Side-chain choices in an antibody Fv designed against a YdaS/YdaT antitoxin

The target was a putative YdaS/YdaT antitoxin from Gilliamella, possibly a single domain of it: MKKKNQAIKKVVDFFGGSQVETAKKLNVSKSQVWQWLNNVNSIAIEKAIDIEDKTNGAVKCEDLRPDVNWSVIRSKVV

The starting Fv was: VH: QVQLVQSGGGVVQPGRSLKLSCLASGYAYNYDFINWVKQRPGRGLEWIGRIYTFRNKRHYNQDFKDRFTISRDKSKNTLYLQMNSLRPEDTAVYYCARQDDGLLTDWGQGTLVTVSS VL: DIQMTQSPSTLSASVGDRVTITCKASENAKYYFSWYQQKPGKAPKLLIYGASTLHTGVPSRFSGSGSGTDFTLTISSLQPDDFATYYCGQLFFPSQTFGQGTKVEVK

Here is the predicted structure of the unmutated complex.
Amino acid sequence: MKKKNQAIKKVVDFFGGSQVETAKKLNVSKSQVWQWLNNVNSIAIEKAIDIEDKTNGAVKCEDLRPDVNWSVIRSKVV
Amino acid sequence: QVQLVQSGGGVVQPGRSLKLSCLASGYAYNYDFINWVKQRPGRGLEWIGRIYTFRNKRHYNQDFKDRFTISRDKSKNTLYLQMNSLRPEDTAVYYCARQDDGLLTDWGQGTLVTVSS
Amino acid sequence: DIQMTQSPSTLSASVGDRVTITCKASENAKYYFSWYQQKPGKAPKLLIYGASTLHTGVPSRFSGSGSGTDFTLTISSLQPDDFATYYCGQLFFPSQTFGQGTKVEVK
């Protein structure tokens, strides 16, 4: 892996720079955080929503899964 | 831009209930973090809880969880703070505050609740 | 429990003074450490986030510093508009915690 996932790097930094602490906060294994960080697996949509919630919006779904059409998924007030 | 207009306060007797309203506008994506904050007269700020409107996920300060409930009327874009079994120490100004990028950037004007016998 | 302790509780100062307010957090808080200003009868207003970044429209006489658990708000030359109560705030998910406040009064 030559390039880290920059959105997940922001998540890890948000939780103090520790993959272990990030895993604890997100209720996943450290291995899962490592896999996301190294682009081994993509983040599931529901987990992207959980990350947005637990970072209080500092890292958004659109940052974590830019390939997903979030405007279709999010409800709109209009 | 974003406006939070609060209502529903007043004077009530101990043991009664009250429901505060926070009308929010300016939503672009219908996914916001809205917090409720208590401030007793001459005292500091105390966080009550938060709703993440994308999935209606709520988190509460454990000190309030038993008596206070955050709810939402999606059709009216309005959030509510239901306060039950009110006590004199619940006398305070109550704020709703919108969180943007993890920050409490937009605050309502506050609603005074007075609990006295 | 996450606790935020501000010092001092009340500070008397004159226009032109350099004012320093400190906040100690019980856990590391840097990324979501914020400062708020509140004037009587009004809602709080965000001043500084991420410990040191000024919110839009905040005058440059305000600055924030700190890391780990110790944080400082400084007003380099106090202006009449700066007499207010200042709160530090910290998000430790899921909770938001505030310091008890520091009232800056005219001397």

Residues are numbered sequentially along each chain. Binder residues carry VH or VL, and unlabelled residues belong to the target. All structures here, and all gains, losses and ties, were computed rather than measured.

The site centred on the target's helical residues I49, E52 and D53 and the following loop at N56 and G57. VH F33 and VH Y52 lay against this stretch, while VH R50, VH Q99 and the backbone of VH G102 hydrogen-bonded to N56. To one side, VH F54 met W70, I73 and R74; to the other, VL Y31 and VL Y32 met F14. Each mutant was made from, and compared with, the incumbent, the best design up to that point.

VH D101S, in CDR-H3, underperformed the starting design in silico. The aspartate had formed a salt bridge with K60, which neutral serine cannot reproduce. The mutant had no reliable docked structure, so the missing charge was only a possible cause.

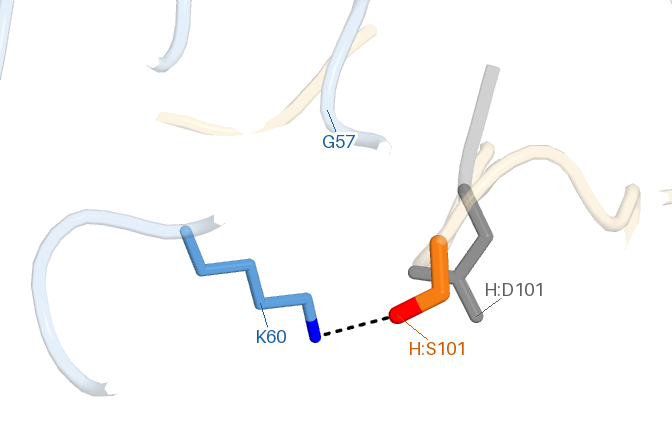
VH D101S near target G57 and K60, with the old side chain gray, the new one orange and target residues blue. Dashes in these pictures mark polar contacts in a single prediction; the text counts only contacts that most of the models share.

VL F92Y, in CDR-L3, came out ahead in the prediction and became the incumbent. The phenylalanine had made no consistent contact, whereas the tyrosine grazed E21 and K25. A hydroxyl plausibly suited these charged neighbours, although the contact was marginal and VH F54 lost its packing against W70.

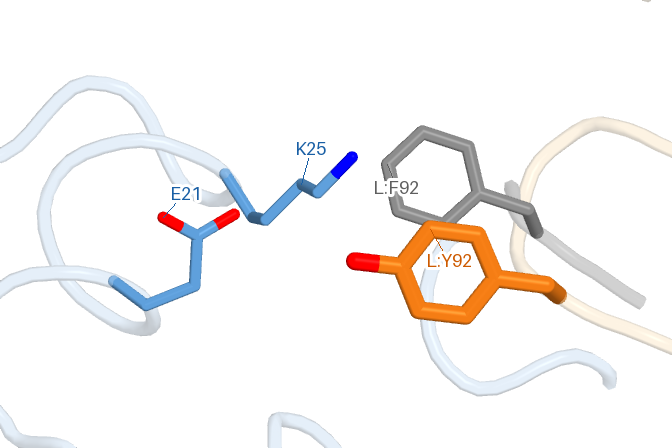
VL F92Y beside target E21 and K25.

Combining VH Y31M, VH Y52F and VL F93Y was predicted to destabilize the complex greatly. VH Y31 had rested against R74 and VL F93 against K54, while VH Y52 had covered I49, E52 and D53 and hydrogen-bonded to E52. Phenylalanine lacks the hydroxyl for that bond, but with three changes and an uncertain pose, the cost could not be assigned.

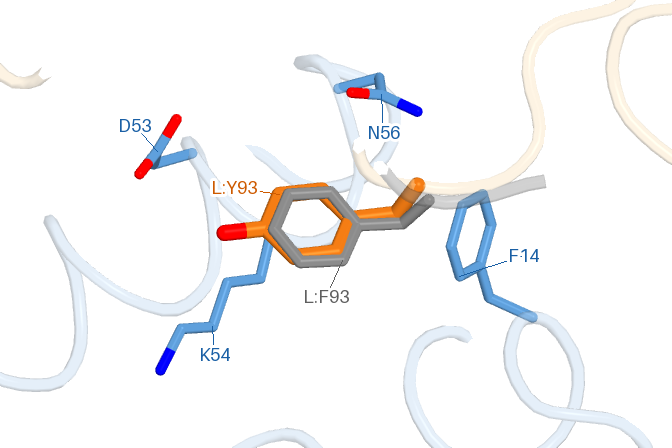
VL F93Y with target F14, D53, K54 and N56.

The mutant carrying VH Y52F, VL Y31K and VL F93T also fell far behind in the prediction. Besides removing the same hydroxyl, it gave up two aromatic rings, that of VL Y31 against D13 and F14 and that of VL F93 against K54. No dependable pose emerged to show what the replacements did.

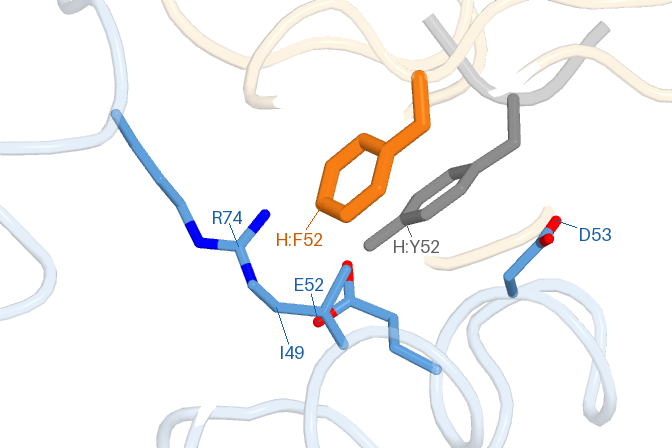
VH Y52F with target I49, E52, D53 and R74.

VH F33Y, in CDR-H1, underperformed badly in silico. The phenylalanine had lain across E52, D53, N56 and G57, in the middle of the site. The mutant could not be placed with confidence; one reading is that this close fit left no room for a hydroxyl, or no partner for one.

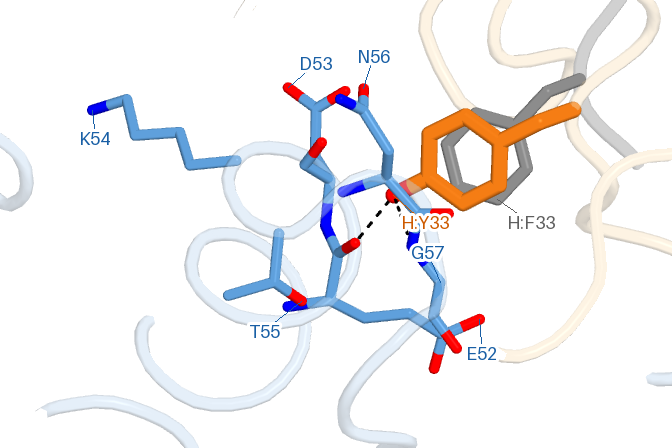
VH F33Y against the target stretch from E52 to G57.

With VH R50G, in CDR-H2, the complex was predicted to be much less stable. Arginine had reached out to hydrogen-bond with N56. Glycine has no side chain and also loosens the backbone, and either might explain why the model failed to settle on a pose.

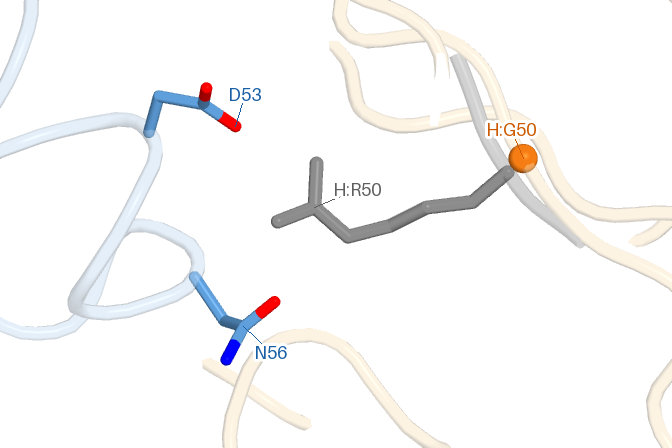
VH R50G laid onto the earlier design's pose, with target D53 and N56.

VH Y52A together with VL Y31F came out far behind in the prediction, again without a trustworthy pose. Alanine removed both the ring that had covered I49, E52 and D53 and the hydroxyl bonded to E52. The VL mutation kept the ring that had met D13 and F14, so the VH change seemed the likelier cause, though it was not isolated.

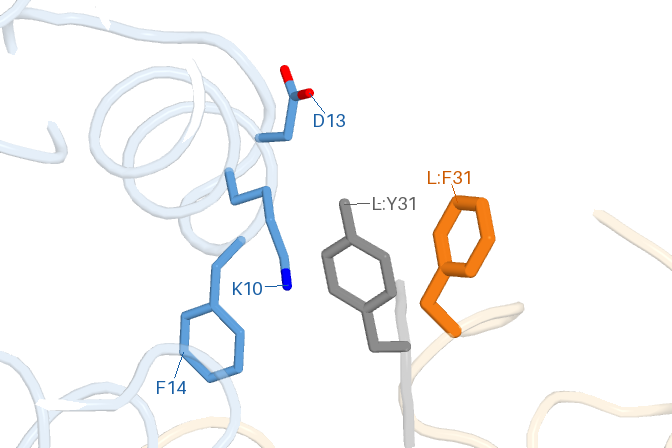
VL Y31F laid onto the earlier design's pose, with target K10, D13 and F14.

VH D101S paired with VL P94T outperformed the incumbent in silico, and both mutations were carried forward. The serine gave up the K60 salt bridge and found no steady partner. The threonine packed against K54, which the proline had not done, and neighbouring VL F93 gained contacts with F15 and K25 and a backbone hydrogen bond to N56. Replacing the rigid proline may have let CDR-L3 settle closer. Since VH D101S had lost on its own, this suggested a benefit from VL P94T, but the background now also included VL F92Y.

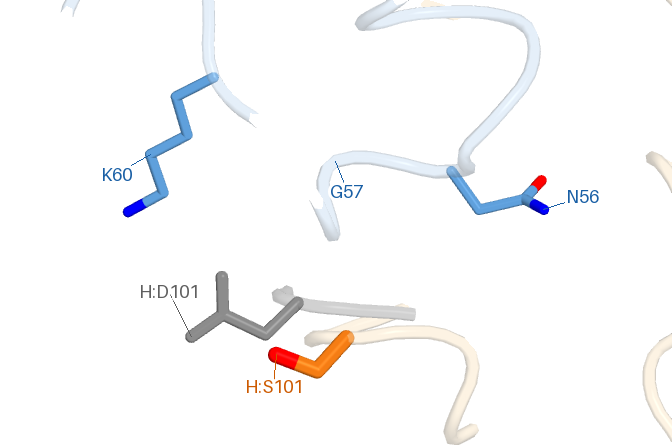
VH D101S with target N56, G57 and K60.

VH H59N, in CDR-H2, was predicted to destabilize the complex severely. In the incumbent, the histidine both packed against D53 and hydrogen-bonded to it; the shorter asparagine did neither. VH K57 picked up a salt bridge to D53, while VH N30 lost R74 and VL T94 lost K54. The new ion pair apparently could not replace the ring's fit.

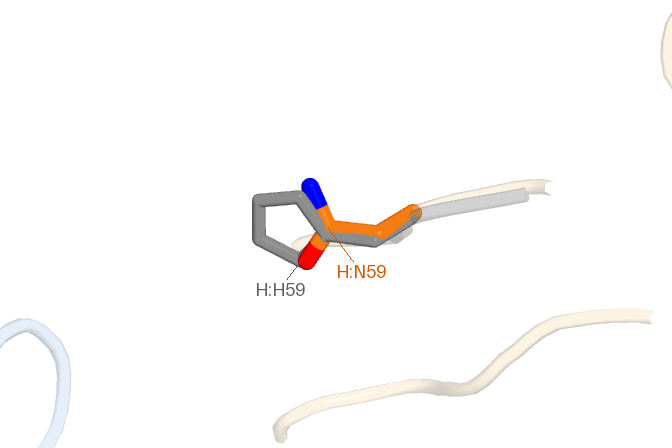
VH H59N, with the old binder laid onto the new pose and no target residue close enough to draw.

VL F93H came out behind in the prediction. Histidine kept the packing against F15 and K25 and the backbone bond to N56, but lost K54. A more polar ring may have been a poorer match for F15 and the hydrocarbon stems of the lysines.

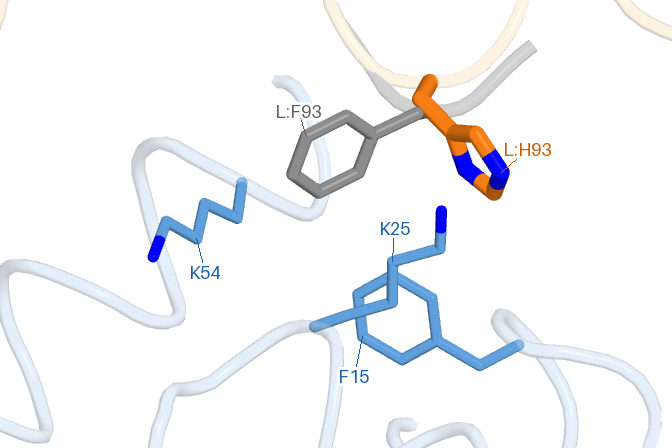
VL F93H among target F15, K25 and K54.

The pair VH Y52F and VL F93I underperformed by a wide margin in silico. VH F52 lost the hydrogen bond to E52 and packed only on D53, and VL I93 kept only the backbone bond to N56. The whole pose shifted: VH G26, VH Y27 and VH A28 engaged the target's tail at S75 and V78, while VH N30 and VH F54 left R74 and VH R50 lost its bond to the D53 backbone.

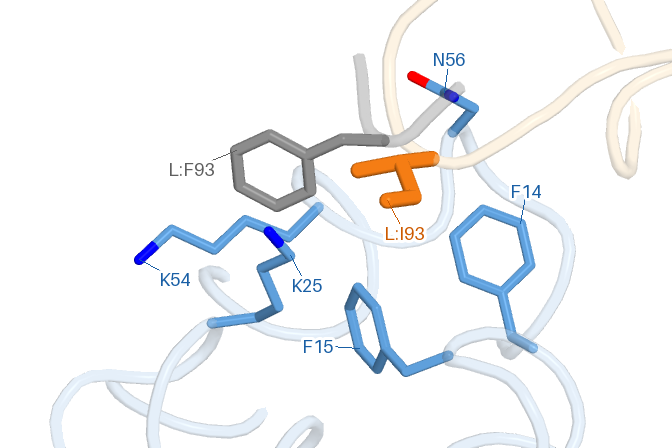
VL F93I with target F14, F15, K25, K54 and N56.

A large predicted destabilization followed VH Y52S with VH K57M. Serine has a hydroxyl, but on so short a side chain it made no bond to E52 and only brushed D53. The methionine kept the lysine's contact with D53 and added I49, while VH H59 lost its packing on D53. This suggested that the tyrosine's reach and ring mattered as well as its hydroxyl.

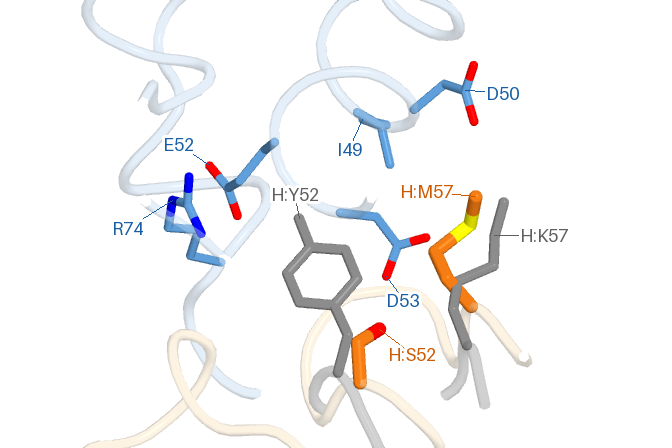
VH Y52S and VH K57M with target I49, D50, E52, D53 and R74.

VH R55T, VH Q99A and VL F93I together were predicted to stabilize the complex, and this mutant became the incumbent. The threonine gave up a salt bridge with E46 and most of the contact with I49. The alanine dropped a hydrogen bond to N56, but VH G102 regained its backbone bond to that residue, perhaps because there was more room. VL I93 retained F15, K25 and the N56 backbone bond, though not K54. None of the three could be credited alone, but isoleucine was evidently tolerated here, which cast suspicion on VH Y52F in their earlier pairing.

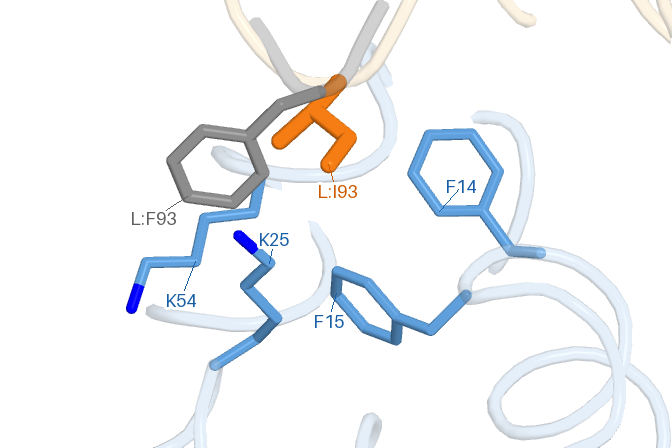
VL F93I beside target F14, F15, K25 and K54.

The combination of VH Y31M, VH Y52F and VL S95L came out behind in the prediction. Both tyrosines had been hydrogen-bonding to E52, and neither replacement could. VH M31 instead met I73, R74 and S75, VH F52 lost I49, and VL position 95 had no steady contact before or after. The pose again slid toward the tail, costing VH F54 its packing on W70 and R74 and VH H59 its bond to D53.

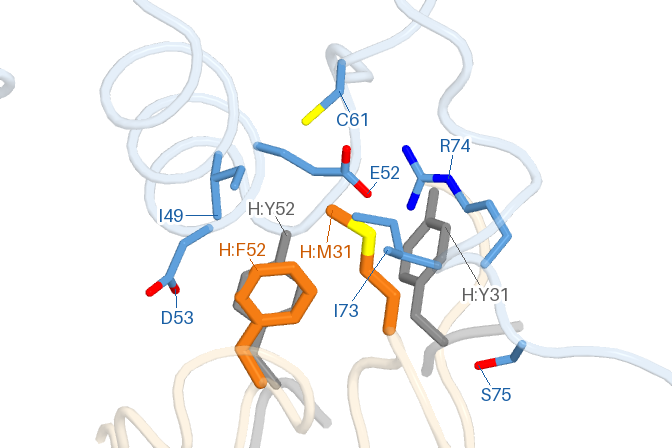
VH Y31M and VH Y52F with target I49, E52, D53, C61, I73, R74 and S75.

VH A28I with VH Y31M underperformed in silico. Unlike the alanine, VH I28 engaged the tail, packing on V78 and making backbone bonds with S75 and K76. VH M31 traded E52 for W70, I73 and S75 while keeping R74. Meanwhile VH F54 lost W70 and R74, and VH H59 its packing on D53. The added tail contacts seemed a poor exchange for these central ones.

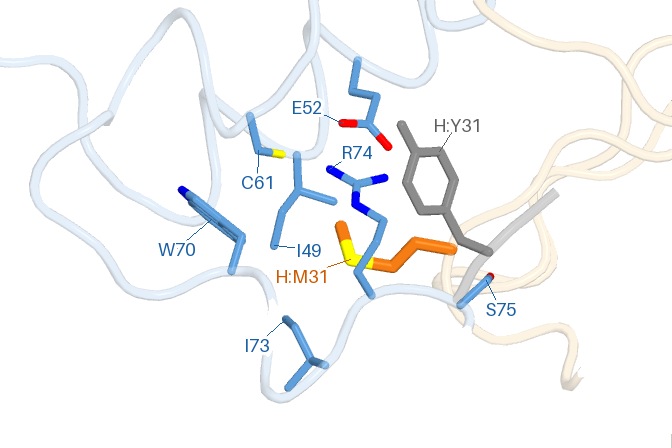
VH Y31M with target I49, E52, C61, W70, I73, R74 and S75.

The best design overall therefore carried VH R55T, VH Q99A, VH D101S, VL F92Y, VL F93I and VL P94T. It came out far ahead of the start in the prediction, with a confidently modelled interface: VH: QVQLVQSGGGVVQPGRSLKLSCLASGYAYNYDFINWVKQRPGRGLEWIGRIYTFTNKRHYNQDFKDRFTISRDKSKNTLYLQMNSLRPEDTAVYYCARADSGLLTDWGQGTLVTVSS VL: DIQMTQSPSTLSASVGDRVTITCKASENAKYYFSWYQQKPGKAPKLLIYGASTLHTGVPSRFSGSGSGTDFTLTISSLQPDDFATYYCGQLYITSQTFGQGTKVEVK

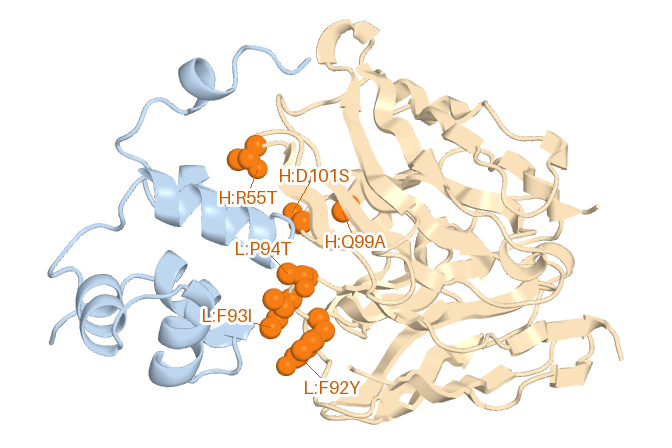
The whole final complex, with the target pale blue, the binder pale orange and side chains that differ from the start as orange spheres.

For this target, the predictions favored a close grip on E52, D53 and N56. Single mutations supported phenylalanine at VH 33, arginine at VH 50 to reach D53 and N56, and histidine at VH 59 against D53. Tyrosines at VH 31 and VH 52 supplied both packing and hydrogen bonds to E52; every mutant replacing either fell behind, although always with other changes present. Around this centre, the favored design placed aromatic VH F54 against I49, W70, I73 and R74, VL Y32 against F14, and a nonpolar residue at VL 93 against F15 and K25, with VL L91 and two backbone bonds securing N56.

The salt bridges to E46 and K60 could be given up alongside other mutations. The predictions argued against adding a hydroxyl at VH 33, shrinking VH 50 or VH 59, putting histidine at VL 93, and gaining contacts with the target's tail at the expense of E52, D53 and R74.